User: The target is a Terrabacteria group FHA domain-containing protein: MAVRHGAPTGEEVPLLGQRLVVGRFDPETGPVDVDLSASADAAHISRQHGELSREADGRWVVRDLGSTNGVFVKAGADPAFGPRITAPRPLSNGDEVAFGNARFIFKTE

The starting design is an 83-residue minibinder: SRPFLILRQERVRDERGRPRYRMVVEEVDGDGRVREVSDNVYENLEDLLREIVRLFKDRFLVLGGASDEEKAEMARAWRRMRQ

Predicted starting complex, target first:
Amino acid sequence: MAVRHGAPTGEEVPLLGQRLVVGRFDPETGPVDVDLSASADAAHISRQHGELSREADGRWVVRDLGSTNGVFVKAGADPAFGPRITAPRPLSNGDEVAFGNARFIFKTE
Amino acid sequence: SRPFLILRQERVRDERGRPRYRMVVEEVDGDGRVREVSDNVYENLEDLLREIVRLFKDRFLVLGGASDEEKAEMARAWRRMRQ
């Protein structure tokens, strides 16, 4: 029951599975579950940048995997992104998630 | 919306019971329409991983259908290929 919406490209990228690494391909580390190499912002995306996972209670959580440029969340109605997350962050419908400068809207519908 | 690829994986067995690796590739266009691009069976994870690498160059990729254990197996295979 997870849905994801892509930005800045306006892409919607489905969340298929329970634990998804977001990043970009690199010959050293290999492919990731959601590969953003084709993004205009790929230069700011770490190879293993973040993780989206579904917890036992069914809620999705985003984590920073030690990225260079950080993971950020903007709650749905807020005008701006909060600070770089330092702990797992639960996501609600309408939240926006950024992996560096690559932005996605989290949707459950 | 920009087209992307969904790569769905499945562990299967051939007619002799040997483990094989199926991968179905689907393209989702900007209107959300889904078209199957390929459905192939690979003898080993290394061949499957080579195909994944070939596919990522031009599209967003989403890997689906793999359990955490299967993803760990793929990571180990990738490390072997790198050596």
């Amino acid at each position: 029951m997870a849905v994801r919406h892509g930005a800045p490209t306006g892409e919607e990228v489905p969340l298929l599975g329970q634990r998804l690494v977001v990043g970009r391909f690199d010959p050293e580390t290999g492919p990731v579950d959601v590969d953003l190499s084709a993004s205009a912002d790929a230069a700011h995306i770490s190879r293993q940048h973040g993780e989206l996972s579904r917890e036992a209670d069914g809620r999705w959580v985003v984590r920073d995997l030690g990225s260079t440029n950080g993971v950020f969340v903007k709650a749905g109605a807020d005008p701006a992104f909060g600070p770089r997350i330092t702990a797992p962050r639960p996501l609600s419908n309408g939240d926006e998630v950024a992996f560096g400068n690559a932005r996605f809207i989290f949707k459950t519908e | 919306s920009r087209p992307f690829l969904i790569l769905r994986q499945e562990r299967v067995r051939d007619e002799r019971g040997r483990p094989r690796y199926r991968m179905v590739v689907e393209e989702v266009d900007g209107d959300g329409r889904v078209r199957e691009v390929s459905d192939n069976v690979y003898e080993n994870l290394e061949d499957l991983l080579r195909e994944i690498v070939r596919l990522f160059k031009d599209r967003f990729l989403v890997l689906g259908g793999a359990s955490d254990e299967e993803k760990a197996e793929m990571a180990r295979a990738w490390r072997r290929m790198r050596q």

Where does it sit?

Expert: Its fourth strand pairs with the backbone of target Asp33 and Asp35. Its helices meet target Arg19 and the loop from Phe25 to Pro31, while its N-terminal end lies along target Glu11 to Pro14. All structures and outcomes here are computed, and none has been measured experimentally.

User: Binder Leu61 makes a backbone hydrogen bond with target Asp35. Could Leu61 to Ala weaken the interaction?

Expert: Unlikely; predicted binding stays similar, and the parent sequence, meaning the best design so far, is unchanged. Alanine keeps the hydrogen bond, which needs no side chain, so the leucine probably contributes little.

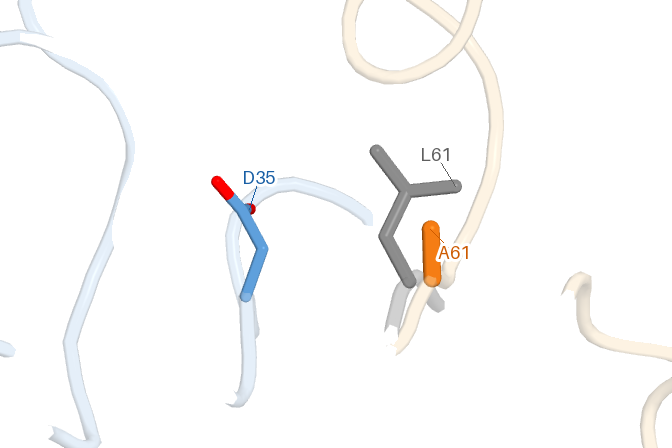
Leu61 to Ala beside target Asp35, with the old side chain gray, the new one orange and target residues blue. In every panel, a dashed line is a polar contact in that particular model; only those that persist from model to model count as bonds in the text.

User: Binder Trp78 rests against target Phe25, Pro27, Gly30 and Pro31 and hydrogen-bonds to the Pro27 backbone. Does Trp78 to Val make a better binder?

Expert: No, it is predicted to be poorer, with no reliable placement on the target. Valine is probably too short to cover this loop, and its side chain cannot donate a hydrogen bond.

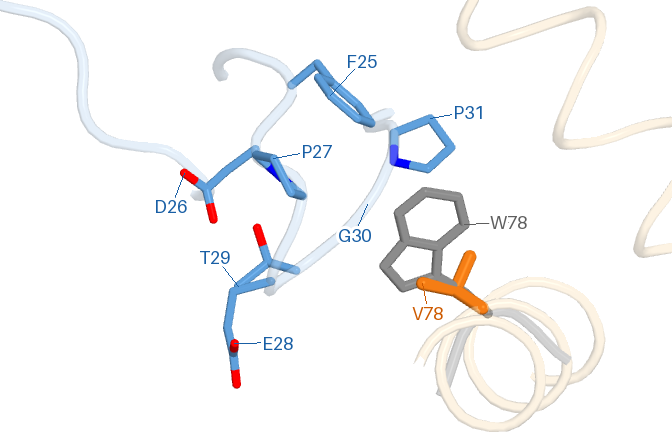
Trp78 to Val, laid onto the parent's pose, beside target Phe25 through Pro31.

User: Binder Phe60 contacts target Glu11, Leu36, Ala38 and Ser39, while binder Gly64 grazes target Leu16. Is binding lost with Phe60 to Asn plus Gly64 to Leu?

Expert: No, it is predicted to be preserved, though neither substitution is kept. Asn60 retains only target Leu36, and Leu64 settles against target Leu16. A gain may offset a loss.

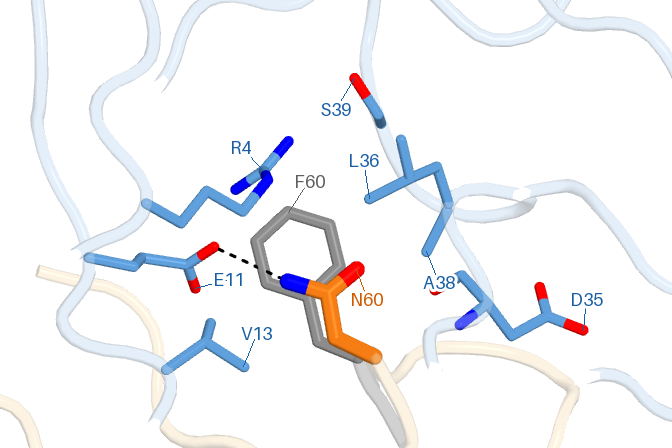
Phe60 to Asn near target Glu11, Leu36, Ala38 and Ser39.

User: Binder Phe4 touches target Glu12 and Pro14, and binder Phe56 touches target Phe25 and Ser37. Binder Arg59 skims target Ala38, and binder Leu63 pairs with target Asp33. Could Phe4 to Gln, Phe56 to Arg, Arg59 to Ser and Leu63 to His weaken the interaction?

Expert: Yes, weaker binding is predicted, and no dependable pose emerges. Making several hydrophobic interface residues polar plausibly costs packing, but no single substitution can be blamed.

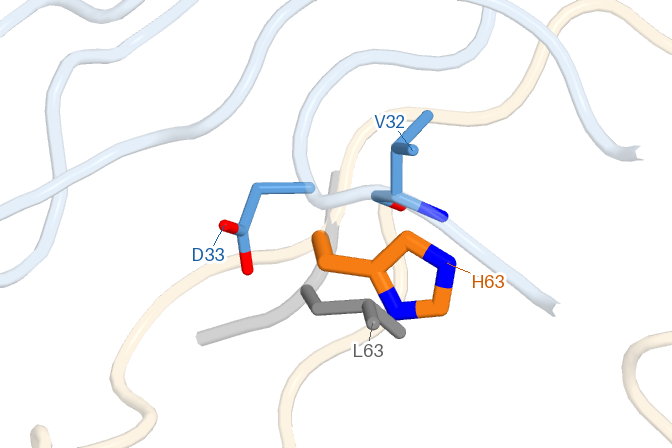
Leu63 to His beside target Val32 and Asp33.

User: Binder Leu49, in the first helix, only brushes target Pro31. Is the Leu49 to Val variant better than the parent sequence?

Expert: No, it is predicted to bind less well, and its placement is uncertain. That faint contact doesn't explain the result; perhaps beta-branched valine suits the helix poorly.

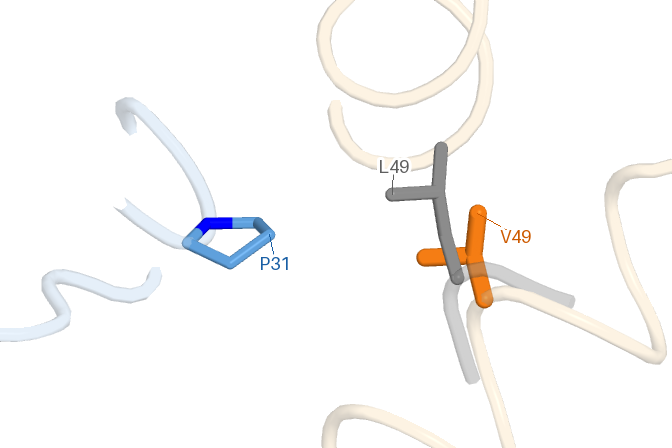
Leu49 to Val near target Pro31.

User: Binder Phe4 lies in a loop against target Glu12 and Pro14. Is binding lost with Phe4 to Met?

Expert: No, predicted binding improves, and this becomes the parent sequence. Met4 only grazes target Glu11, Glu12 and Pro14, but binder Phe60 gains target Asp35 while losing Ser39, and binder Leu63 gains target Val32. Flexible methionine may let the neighboring strand settle better.

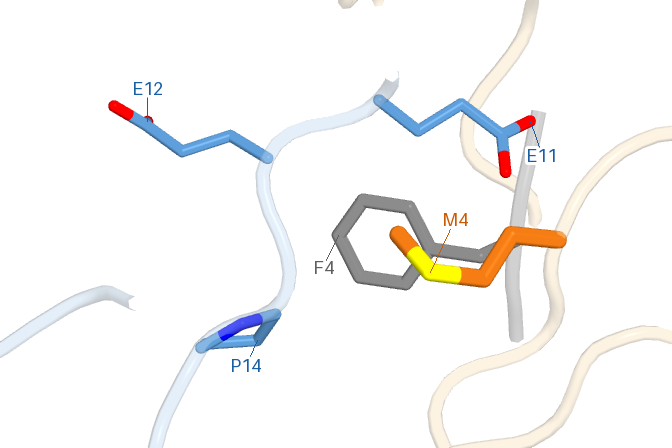
Phe4 to Met beside target Glu11, Glu12 and Pro14.

User: Binder Asp31 has no lasting target contact, while binder Phe56 now meets target Phe25, Pro31 and Asp35. Could Asp31 to Asn with Phe56 to Ser weaken the interaction?

Expert: Unlikely; it is predicted to strengthen, and both substitutions carry forward. Ser56 lightly touches target Phe25, Asp35 and Ser37, and binder Met4 gains target Val13. Less bulk on the first helix may ease the fit, though this variant doesn't separate the two substitutions.

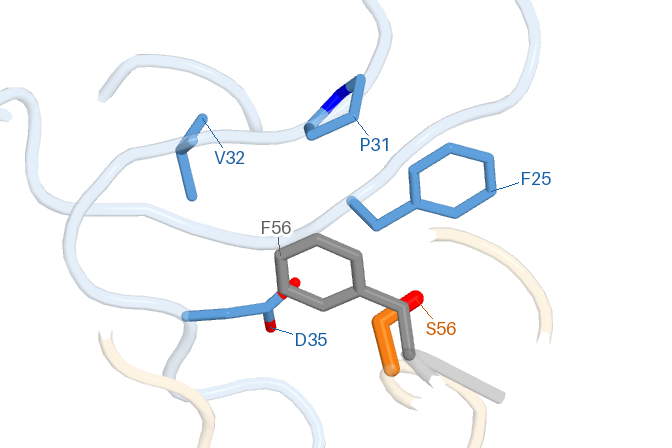
Phe56 to Ser near target Phe25, Pro31 and Asp35.

User: Binder Leu61 still pairs with the backbone of target Asp35. Does Leu61 to Phe make a better binder?

Expert: No, a poorer one is predicted. Phe61 keeps the bond and adds packing against target Asp35, but binder Leu63 loses target Val32. The ring may displace its strand neighbor in this setting.

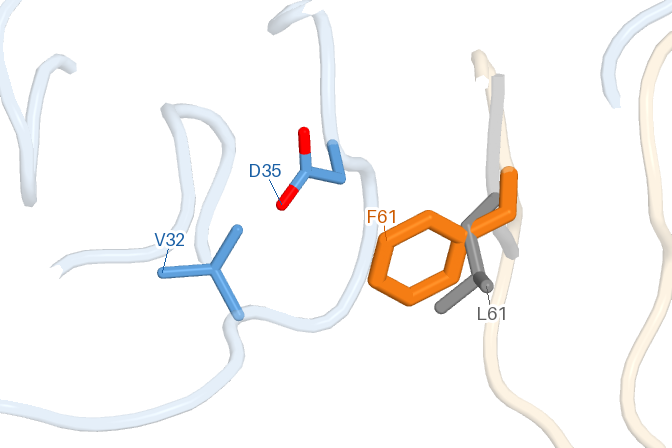
Leu61 to Phe beside target Val32 and Asp35.

User: Binder Phe60 contacts target Glu11, Asp35 and Leu36, and binder Asp68 now just reaches target Arg19. Is binding lost with Phe60 to Tyr and Asp68 to Asn?

Expert: Yes, predicted binding declines sharply. Tyr60 lies against target Leu36, Ala38 and Ser39, while Asn68 remains marginal at target Arg19. The added hydroxyl, the missing negative charge near arginine, or both could be responsible.

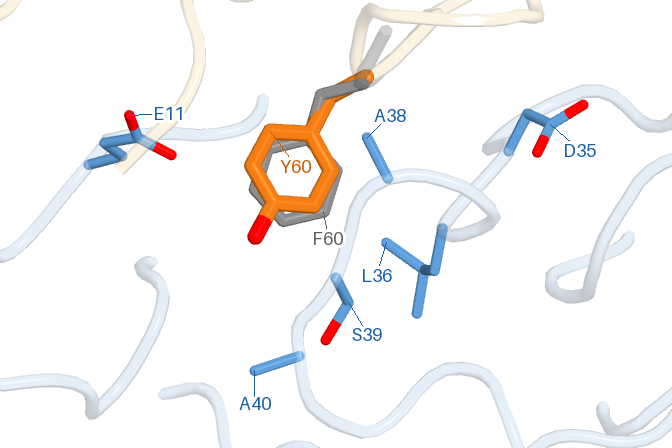
Phe60 to Tyr near target Glu11, Leu36, Ala38 and Ser39.

User: Binder Ser56 skims target Phe25, binder Phe60 sits as before, binder Leu63 contacts target Val32 and Asp33, and binder Glu70 has no stable partner on the target. Could Ser56 to Arg, Phe60 to Met, Leu63 to Lys and Glu70 to Leu weaken the interaction?

Expert: Yes, it is expected to weaken. Yet Arg56 meets target Phe25, Met60 holds target Leu36, and Lys63 adds a salt bridge to target Asp33. These contacts don't explain the decline, although renewed bulk at position 56 may contribute.

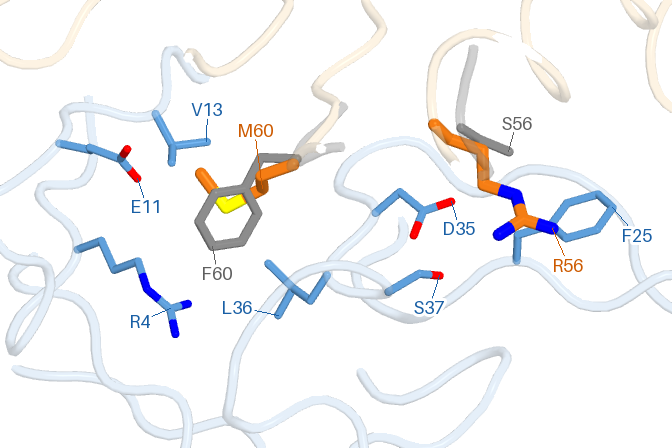
Phe60 to Met and Ser56 to Arg near target Glu11, Phe25, Asp35 and Leu36.

User: With binder Phe60 against target Glu11, Asp35 and Leu36, is the Phe60 to Pro variant better than the parent sequence?

Expert: Yes, it is the better predicted binder and becomes the parent sequence. Pro60 nestles against target Leu36, Ala38 and Ser39. Binder Arg8, Val62 and Trp78 gain target Leu16, Val13 and Thr29, respectively. Compact, rigid proline may shape the loop leading into the pairing strand.

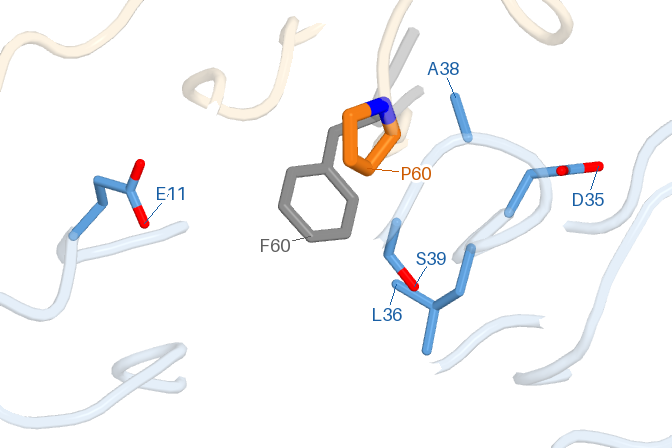
Phe60 to Pro beside target Leu36, Ala38 and Ser39.

User: Binder Ser56 lightly touches target Phe25, Asp35, Ser37 and Ala38. Is binding lost with Ser56 to Arg alone?

Expert: Yes, modelled binding declines. Arg56 presses against target Phe25, but a long, charged side chain probably crowds this spot or is costly to bury.

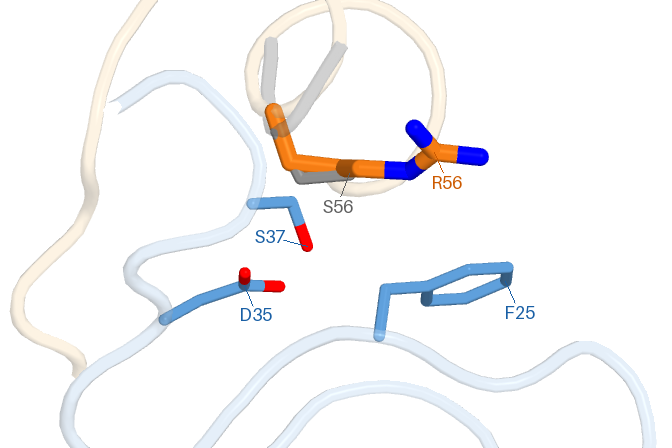
Ser56 to Arg near target Phe25, Asp35 and Ser37.

User: Binder Asp29 grazes target Glu11, binder Leu61 and Leu63 pair with target Asp35 and Asp33, and binder Asp68 now lacks a steady contact. Could Asp29 to Gly, Leu61 to Phe, Leu63 to Phe and Asp68 to Glu weaken the interaction?

Expert: Unlikely; stronger binding is predicted, and all four enter the parent sequence. Both phenylalanines keep the backbone bonds and lie against their aspartate partners. Glu68 forms a salt bridge with target Arg19, probably thanks to its longer reach. Gly29 makes no lasting contact and may relieve repulsion from target Glu11. The credit cannot be divided from this variant.

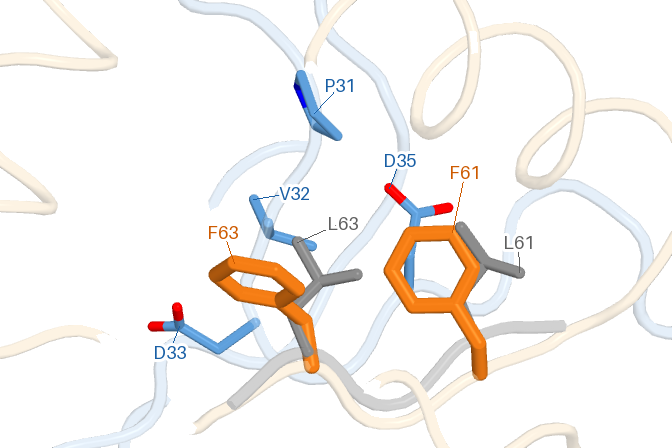
Leu63 to Phe and Leu61 to Phe beside target Pro31, Val32, Asp33 and Asp35.

User: Binder Phe61 both bonds to and leans on target Asp35. Does Phe61 to Leu make a better binder?

Expert: No, it is predicted to be far poorer. The backbone bond survives, but the packing on target Asp35 goes, and binder Val53 loses target Pro31. Phenylalanine was unfavorable here earlier, so its value apparently depends on the intervening substitutions, perhaps nearby Pro60 or Phe63.

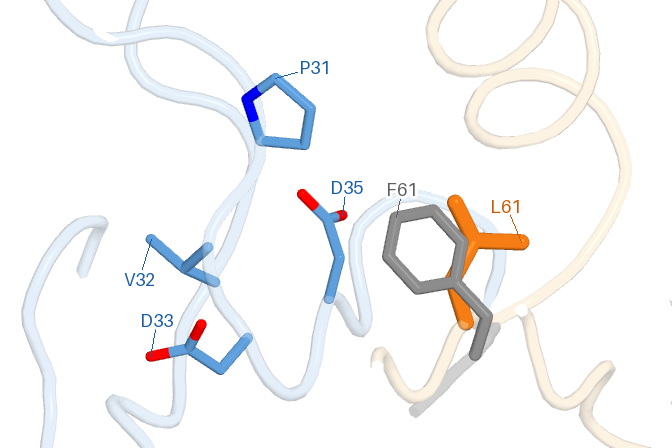
Phe61 to Leu near target Pro31, Asp33 and Asp35.

User: Binder Ser56 still only brushes target Phe25, Asp35, Ser37 and Ala38. Is binding lost with Ser56 to Met?

Expert: Yes, predicted binding falls steeply. Met56 reaches target Phe25, while binder Val53 loses target Phe25 and Pro31, and binder Met4 loses target His5. Since uncharged methionine also does poorly, size is the likelier problem here.

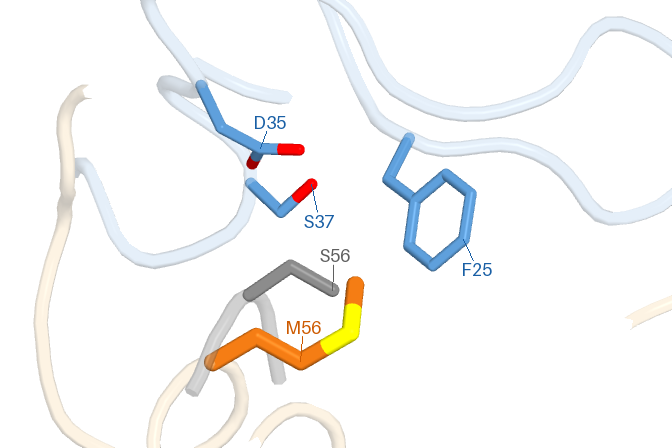
Ser56 to Met beside target Phe25, Asp35 and Ser37.

User: Binder Trp78 covers target Phe25, Pro27, Thr29 and Gly30 and bonds to the Pro27 backbone. Could Trp78 to Tyr weaken the interaction?

Expert: Unlikely; it is expected to stay similar, and the parent sequence retains tryptophan. Tyr78 keeps those contacts and adds target Glu28. Unlike valine, it offers both an aromatic face and a hydrogen-bond donor, which seems to suit this loop.

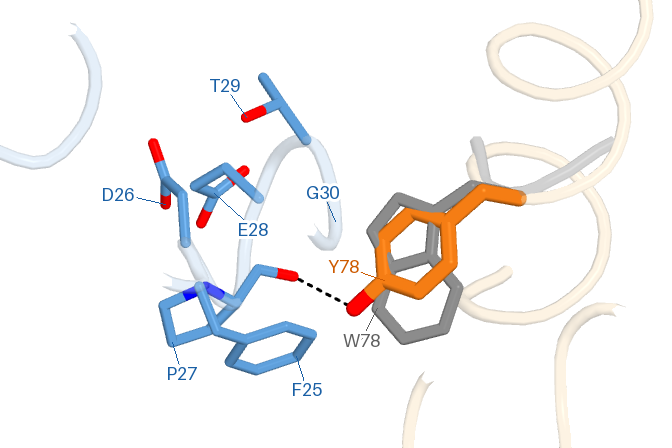
Trp78 to Tyr beside target Phe25 through Gly30.

User: Binder Leu7 skims target Leu16, and binder Pro60 rests on target Leu36 and Ala38. Is the variant with Leu7 to Ala and Pro60 to Phe a better binder?

Expert: No, its predicted binding is much poorer. Ala7 has no steady contact, Phe60 meets target Arg4, Val13, Leu36 and Phe104, and binder Phe63 loses its packing against target Asp33. Losing proline's rigidity probably hurts, and trimming Leu7 may also unsettle the binder's first strand.

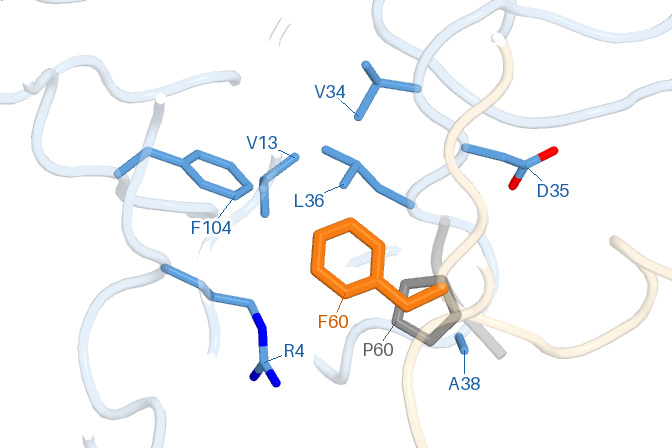
Pro60 to Phe near target Arg4, Val13, Leu36 and Phe104.

User: Binder Lys71 hydrogen-bonds to the backbone of target Arg19 and forms a salt bridge with target Asp33. Is binding lost with Lys71 to Leu?

Expert: Yes, computed binding drops greatly, leaving no trustworthy pose. Leucine's side chain can make neither interaction, which suggests that lysine's charged tip anchors the second helix.

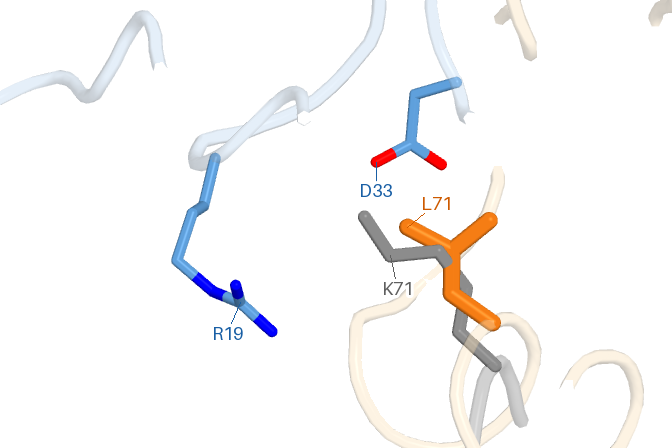
Lys71 to Leu, laid onto the parent's pose, beside target Arg19 and Asp33.

User: Which design is best overall?

Expert: It carries Phe4 to Met, Asp29 to Gly, Asp31 to Asn, Phe56 to Ser, Phe60 to Pro, Leu61 to Phe, Leu63 to Phe and Asp68 to Glu. Its interface is confidently modelled, and its predicted binding is far better than the starting design's. Its sequence is: SRPMLILRQERVRDERGRPRYRMVVEEVGGNGRVREVSDNVYENLEDLLREIVRLSKDRPFVFGGASEEEKAEMARAWRRMRQ

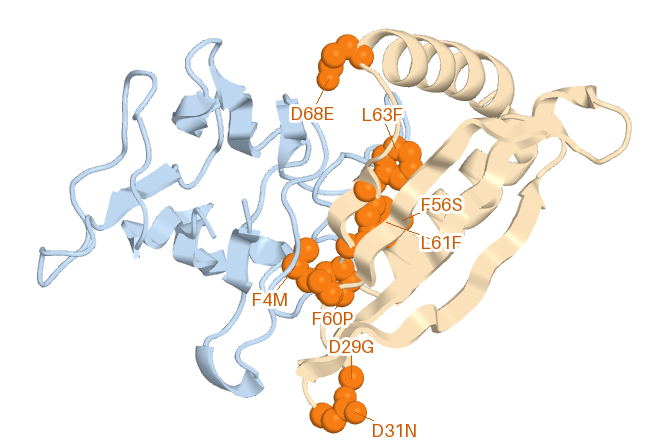
The final complex, with the target pale blue, the binder pale orange and side chains that differ from the start as orange spheres.

User: What does this target want from a binder?

Expert: The predictions favor a strand that pairs with target Asp35 and Asp33 through binder positions 61 and 63, with Val62 between them facing hydrophobic target Val13, Leu16 and Val34. They favor proline at binder position 60 and, in the final setting, phenylalanine at 61. Flexible methionine is preferred to phenylalanine at 4, and small serine does best among the residues tried at 56.

On the binder's second helix, they favor lysine at 71 for target Asp33 and the Arg19 backbone, and an aromatic hydrogen-bond donor at 78 for the target's Pro27 loop. Binder Glu68 and Phe63 belong to the best design, but neither is tested alone.

They argue against bulk at binder position 56, valine at 49 or 78, and a nonpolar replacement for Lys71. Extra contacts alone don't ensure better predicted binding, and a substitution that does poorly in one parent sequence can be valuable in another.